Designing a minibinder against a putative pre-16S rRNA nuclease

The target is a putative pre-16S rRNA nuclease from a Candidatus Saccharibacteria bacterium.

Target sequence: MASTTMQTQINNIFGLDVGNKRVGIAMANTLARLSSPHITLVRDEEFWSKLDNLISEEMVSVLVVGLPRNLDGEDTAQTLATREFVAELKEHFSGEIVMQDEALTSIKAEQELSSRKTQFSKADIDSLAATYILDDYLNEMARG

Starting binder: YEKTVAAFEKLLSLLRTSRGELRDEILDAAFATLKPGYMKARFADPEESRRLERYLEEILGELVEIAREVRGPGAAERLYRAMRAYIAKVQAQ

Predicted complex (target, then binder):
């Protein structure tokens, strides 16, 4: 049987841009590979229940978490905070968690939105930044 | 715009050529992809946004008709209402 061992699996995925106060979320699926901003959640007492609801509602099976590093590729305080977030995330999500090395995504998001004449919130910037993380992940999958 | 169109043309082609549980799974993925589509329109410049939304409204209609065939009219109506609620939320932002 000349079947490939590579599985083509239809997964709904979130990309997460983790900040100290908010988490920007982007959404896509592996069949269409069309990513976009989805929502930004505040990291308050209701954050985990809200995230669980979103994951369930969208039937998400993969979370792609951006791992920020400085321009020299070294860990920063934000890198460590993100690793701590992922450790906690594993207690709430039993599916696949992928860490995607990213730098300057919020700056890129702000630059893209500022080139347009439309007013955007900090939440919009965060969810757009999450889109860059998800796009990088999807591009790597296409090569793989 | 072109990336969005390419994505839906692929999804519709797969829906036309598939059967059973696979077709049902592809239908779910297609409806899920409308959400990124409308959100992309929200972040696009005004002219591209209107162009994308017109296209996506046509796609929504096609997917609802497929859902009616695959899952029956009640399920299709629930999918349509849920998507309209999402679209309204996105457009209110």
């Amino acid at each position: 049987m000349a079947s490939t061992t590579m599985q083509t699996q239809i997964n709904n995925i979130f990309g997460l841009d983790v900040g100290n106060k908010r988490v920007g979320i982007a959404m896509a699926n592996t069949l269409a590979r069309l990513s976009s901003p989805h929502i930004t959640l505040v990291r308050d007492e209701e954050f985990w229940s809200k995230l669980d609801n979103l994951i369930s509602e969208e039937m998400v099976s993969v979370l792609v978490v951006g791992l920020p590093r400085n321009l020299d590729g070294e860990d920063t305080a934000q890198t460590l905070a993100t690793r701590e977030f992922v450790a906690e995330l594993k207690e709430h999500f039993s599916g696949e968690i992928v860490m995607q090395d990213e730098a300057l995504t919020s700056i890129k998001a702000e630059q893209e939105l500022s080139s347009r004449k439309t007013q955007f919130s900090k939440a919009d910037i965060d969810s757009l930044a999450a889109t860059y993380i998800l796009d990088d992940y999807l591009n790597e999958m296409a090569r793989g | 715009y072109e990336k969005t169109v390419a994505a839906f043309e692929k999804l519709l082609s797969l829906l036309r050529t598939s059967r059973g549980e696979l077709r049902d799974e592809i239908l779910d993925a297609a409806f899920a992809t409308l959400k990124p589509g409308y959100m992309k329109a929200r972040f696009a410049d005004p002219e591209e946004s209107r162009r994308l939304e017109r296209y996506l409204e046509e796609i929504l209609g096609e997917l609802v008709e497929i859902a009616r065939e695959v899952r029956g009219p009640g399920a299709a109506e629930r999918l349509y209402r849920a998507m309209r609620a999402y679209i309204a939320k996105v457009q209110a932002q």

All structures and binding outcomes here are computed predictions, not laboratory measurements.

Round 1. What happens when the binder's Ala7, in helix 1, changes to Gly and Lys89, in helix 4, to Pro? Neither has known contacts, since the starting binder cannot be placed confidently on the target. Result: The pair underperforms in silico, and placement remains uncertain. Glycine and proline both tend to destabilize helices, which may explain this. The starting binder remains the working design.

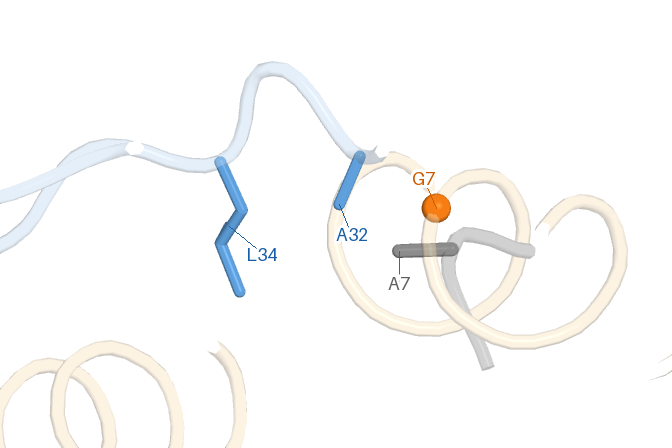
Ala7 to Gly near the target's Ala32 and Leu34, with the old side chain gray, the new one orange and target residues blue. These views use one predicted model apiece and draw its polar contacts as dashes; the text goes by what most predictions agree on, which may be fewer bonds.

Round 2. How does the binder fare with Thr33 to Lys, at a helix 2 position with no established partner? Result: The mutation is predicted to be harmful and is dropped. Lysine adds length and positive charge, but without a reliable pose the cause is unclear.

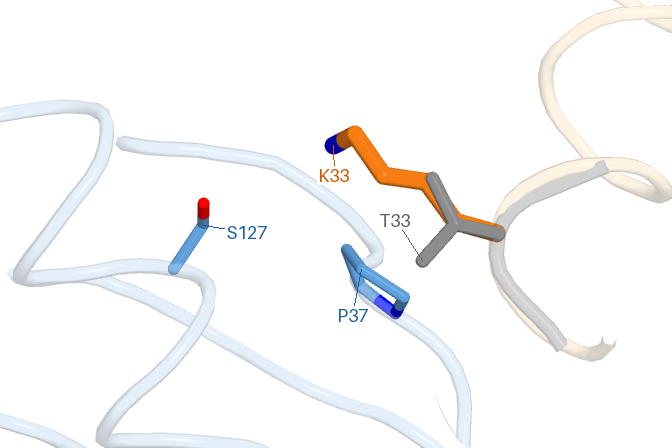
Thr33 to Lys near the target's Pro37 and Ser127, with the old binder overlaid on the new pose.

Round 3. What about the binder's Thr33 to Asn, a neutral, polar replacement at the same site? Result: This also underperforms the working design in silico, again with no dependable placement. Both replacements remove threonine's branched shape, but no contacts show whether that matters.

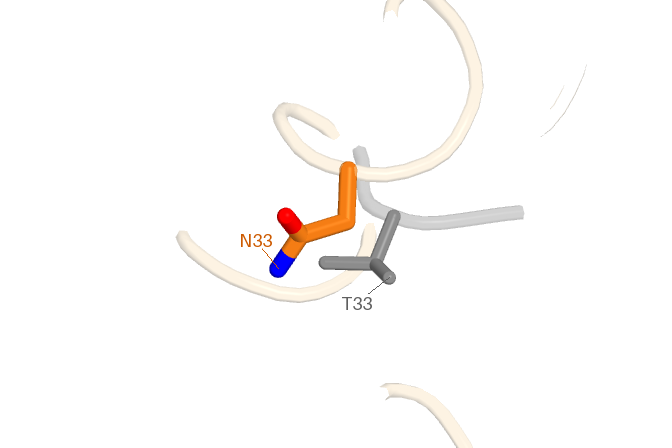
Thr33 to Asn, with the old binder overlaid on the new pose and no target residue close enough to draw.

Round 4. What follows from Leu14 to Ile in binder helix 1, with Pro36 to Thr and Lys40 to Asp in helix 2? None has defined contacts. Result: The set is predicted to be damaging and is discarded. The pose stays unresolved, so removing this proline is not enough, at least alongside these mutations.

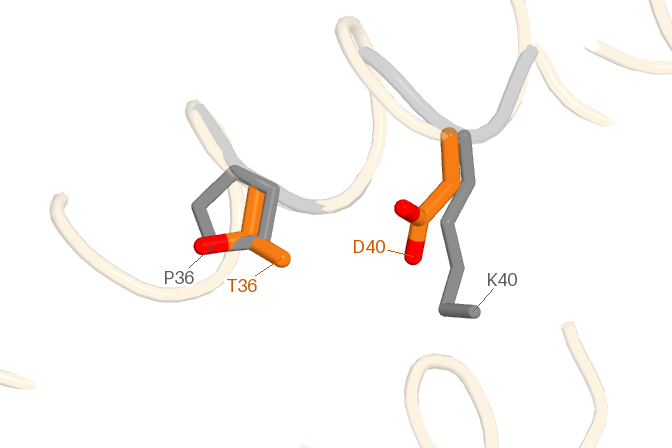
Pro36 to Thr and Lys40 to Asp, with the old binder overlaid on the new pose and no target residue close enough to draw.

Round 5. How do the binder's Leu14 to Phe, Phe43 to Tyr and Lys89 to Ala do together? They lie in helices 1, 2 and 4, with no known target neighbors. Result: In silico, the trio underperforms the working design. It adds aromatic bulk and a hydroxyl and removes a charge, but no trustworthy interface emerges to explain the loss.

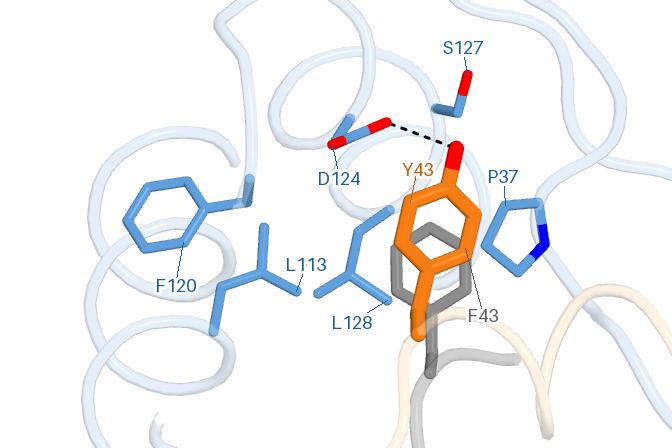
Phe43 to Tyr with the target's Pro37, Leu113, Phe120, Asp124, Ser127 and Leu128.

Round 6. What does Ala44 to Trp do in the binder loop after helix 2, where contacts are likewise undefined? Result: It is predicted to be harmful and is not kept. The large ring offers more packing surface, yet the binder still finds no convincing position.

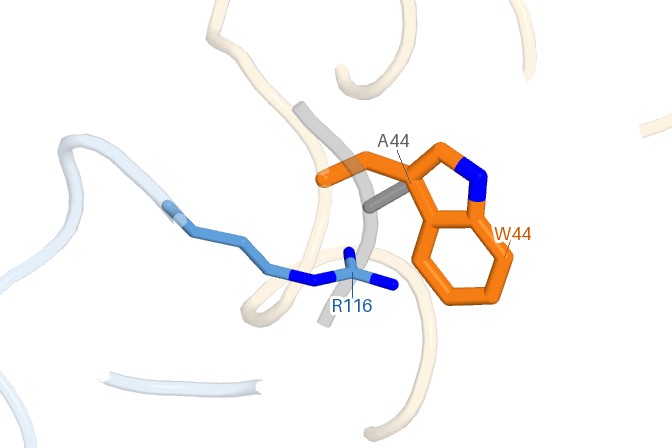
Ala44 to Trp beside the target's Arg116.

Round 7. What comes of Glu25 to Lys, Ala32 to Leu and Arg42 to His, all in binder helix 2 and all without established contacts? Result: The combination is predicted to be damaging, leaving the working design unchanged. With placement still uncertain, the effects of charge and size cannot be separated.

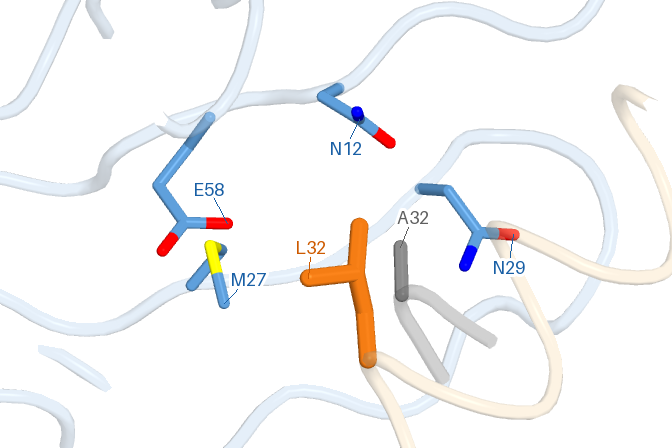
The binder's Ala32 to Leu with the target's Asn12, Met27, Asn29 and Glu58.

Round 8. How does the binder respond to Pro36 to Ile and Met39 to Gln, at helix 2 positions with no defined partners? Result: The pair outperforms by a wide margin in silico, gives a confident pose and becomes the working design. Ile36 lies against the target's strand residues Met27, Ala28, Leu34, Ser35 and Ser36. Gln39 rests on the target's Pro37 and hydrogen-bonds to the backbone of its His38. Isoleucine probably supplies a nonpolar anchor that neither proline nor round 4's threonine could, while glutamine's amide suits an exposed backbone. Neither mutation is tested alone, so they share the credit.

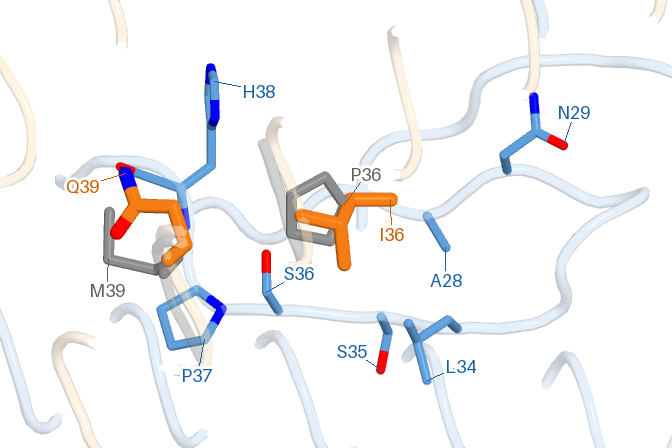
Pro36 to Ile and Met39 to Gln with the target's Ala28, Asn29 and Leu34 through His38.

Round 9. What happens with Ala32 to His, Arg42 to Lys and Phe43 to Glu in binder helix 2? Ala32 grazes the target's Asn12 and Met27, and Arg42 forms a salt bridge with its Asp124. Phe43 nestles against the target's Pro37, Leu113, Phe120 and Asp124, and its backbone hydrogen-bonds to Arg116. Result: The set is predicted to be severely damaging and is rejected. His32 meets the target's Asn12, Ala28 and Asn29, and both it and the binder's Thr33 hydrogen-bond to Asn29. Lys42, however, holds no lasting contact, and Glu43 keeps only Pro37 while gaining a salt bridge to Arg116. The new polar contacts probably cannot repay the lost aromatic packing and arginine bridge.

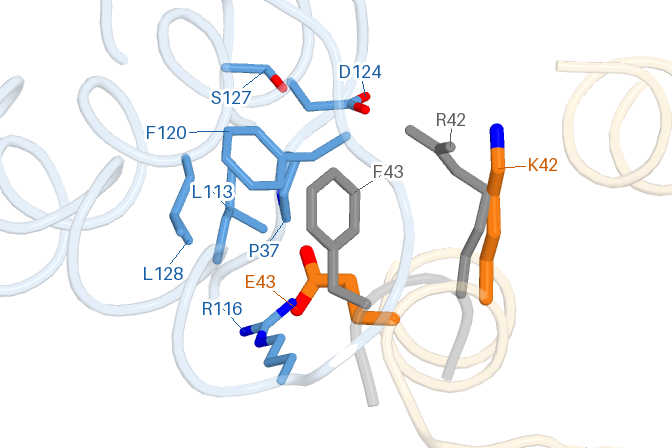
Phe43 to Glu and Arg42 to Lys with target residues including Pro37, Leu113, Arg116, Phe120 and Asp124.

Round 10. What is the effect of the binder's Phe43 to Met with Tyr86 to Gln? Phe43 sits in the patch just described, while Tyr86, in helix 4, brushes the target's His38. Result: The pair underperforms heavily in silico and is dropped. Met43 retains the target's Pro37 and Asp124 but loses Leu113, Phe120 and Arg116, and Gln86 has no steady partner. The binder's Lys35 leaves the target's Met27, and Thr33 gains Leu34. Gln39 trades its earlier contacts for hydrogen bonds to the target's Ser36 and His38. A flexible nonpolar chain may be a poor substitute for the ring at 43, though losing Tyr86 could also contribute.

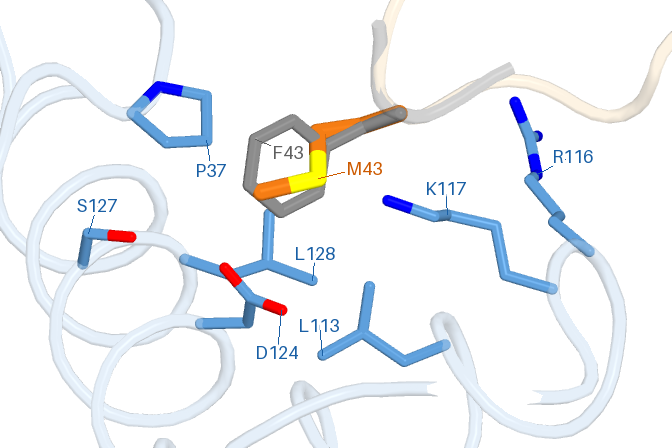
Phe43 to Met with target residues including Pro37, Leu113, Arg116 and Asp124.

Round 11. How do the binder's Ala7 to Met, Thr33 to Ile and Ile36 to Asn fare? Ala7 lightly touches the target's Ala32 and Leu34, Thr33 rests on that same alanine, and Ile36 covers the strand patch. Result: They are predicted to be very harmful and are discarded. The binder can no longer be placed reliably. Putting a polar amide in place of the Ile36 anchor is a likely cause, although the other two mutations may add crowding.

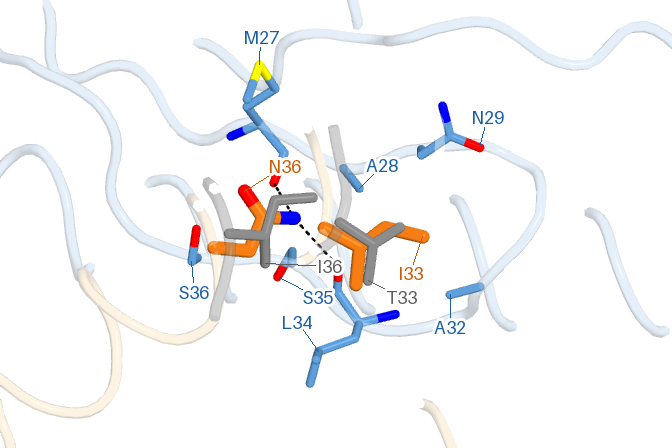
Ile36 to Asn and Thr33 to Ile with target residues including Met27, Ala28, Ala32, Leu34, Ser35 and Ser36.

Round 12. What do Thr4 to His and Leu11 to Asn do in binder helix 1? Thr4 leans on the target's Leu34, and Leu11 on its loop residue Leu31. Result: This variant falls far short, underperforming the working design in silico and losing its defined pose. Both target leucines probably need close nonpolar packing, which these more polar replacements supply poorly.

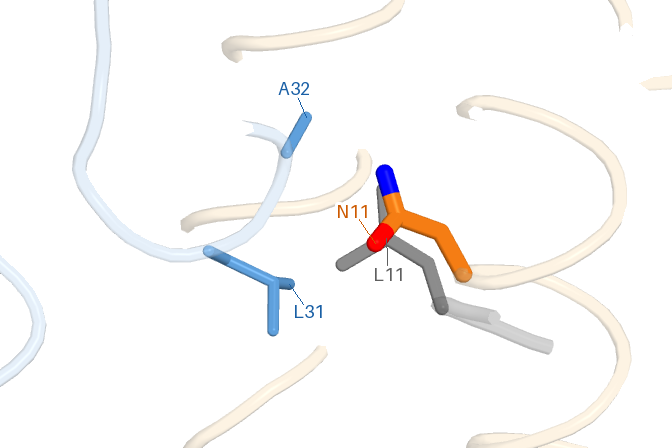
Leu11 to Asn beside the target's Leu31 and Ala32.

Round 13. What follows from the binder's Glu25 to Gln, Glu58 to Arg and Gln91 to Arg, in helices 2, 3 and 4? Glu25 skims the target's Ile10, and the others make no persistent target contact. Result: The set is predicted to be advantageous, and all three mutations enter the working design. Gln25 still skims Ile10, and neither arginine engages the target, so contacts do not explain the gain. The more positive overall charge might play a part.

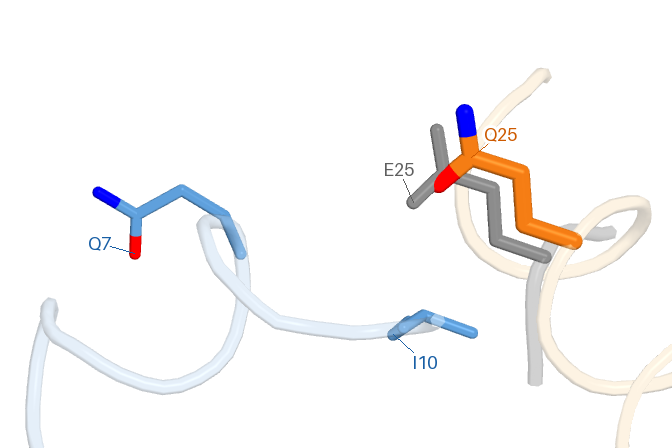
Glu25 to Gln near the target's Gln7 and Ile10.

Round 14. How does Tyr1 to Asn fare at the binder's N-terminus, which has no stable contact with the target? Result: The mutation is predicted to be helpful and joins the working design. Asn1 also stays clear of the target. Asparagine often caps the start of a helix, so the benefit may arise within the binder.

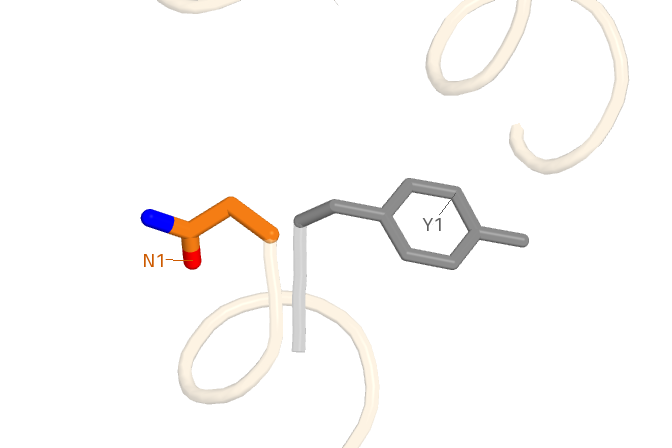
Tyr1 to Asn, with no target residue close enough to draw.

Round 15. What about Arg51 to Lys in binder helix 3, another site without a steady target partner? Result: The swap is predicted to be tolerated, with essentially no change, and the working design keeps arginine. Lys51 preserves the charge and finds no partner either, which likely explains the small effect.

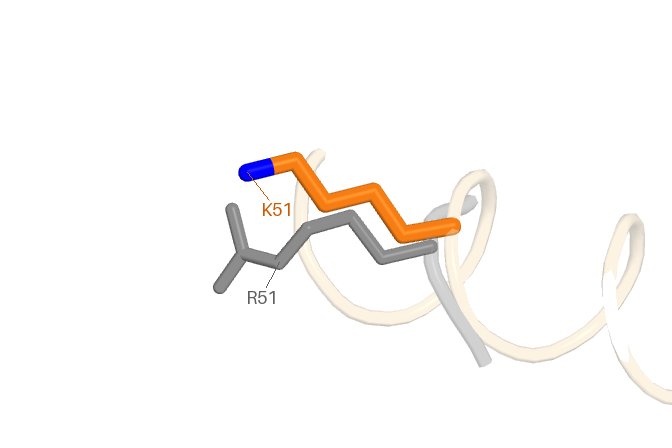
Arg51 to Lys, with no target residue close enough to draw.

Round 16. What comes of the binder's Ala7 to Leu with Gln25 to Asn? Ala7 now packs against the target's Leu34, while Gln25 just reaches its Ile10. Result: The pair is predicted to be highly damaging and is not kept. Leu7 contacts the target's Ala32 and Leu34, Asn25 still grazes Ile10, and the binder's Thr33 gains a hydrogen bond to Asn29. However, the binder's Thr4 loses Leu34, Leu14 loses Leu31, and Lys10 loses its hydrogen bond to the Leu31 backbone. The larger side chain at 7 may wedge helix 1 away, though it is not tested alone.

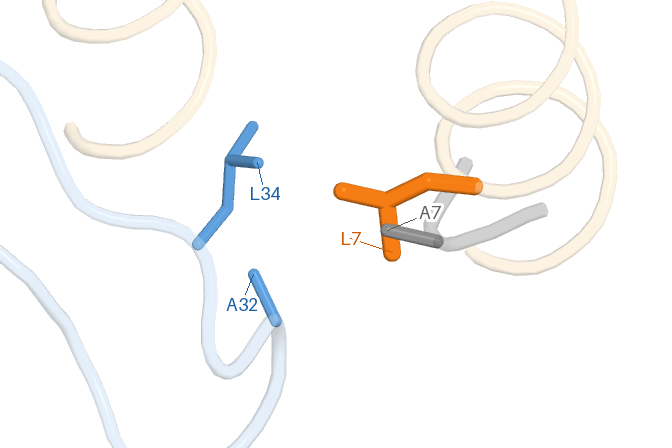
Ala7 to Leu beside the target's Ala32 and Leu34.

The best design overall comes from round 14 and greatly outperforms the start in silico, with a confidently modelled interface. It carries Tyr1 to Asn, Glu25 to Gln, Pro36 to Ile, Met39 to Gln, Glu58 to Arg and Gln91 to Arg.

Final binder: NEKTVAAFEKLLSLLRTSRGELRDQILDAAFATLKIGYQKARFADPEESRRLERYLERILGELVEIAREVRGPGAAERLYRAMRAYIAKVRAQ

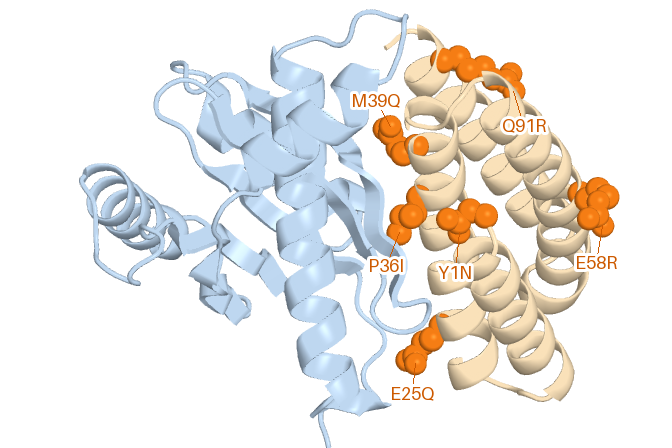
The final complex, with the target pale blue, the binder pale orange and side chains that differ from the start as orange spheres.

What does this target want from a binder? The predictions favor two nonpolar anchors on helix 2: isoleucine at 36 against the strands around the target's Met27 and Leu34, and phenylalanine at 43 among its Pro37, Leu113 and Phe120. Polar side chains support them. The binder's Gln39 bonds to the target's His38 backbone, while Arg42 and Lys35 form salt bridges with the target's Asp124 and Glu58. The binder's Thr33 and Tyr86 add packing on the target's Ala32 and His38, respectively.

On helix 1, the predictions favor a close fit around two target leucines. The binder's Lys3, Thr4 and small Ala7 meet Leu34. Its Leu11 and Leu14, with Ile26 from helix 2, cover Leu31, whose backbone bonds to Lys10.

The predictions argue against polar replacements at binder positions 11, 36 and 43, losing the ring at 43, swapping Arg42 for lysine, and adding bulk at 7, although each of these lessons comes from combined mutations. New hydrogen bonds do not appear to make up for lost packing at the anchors.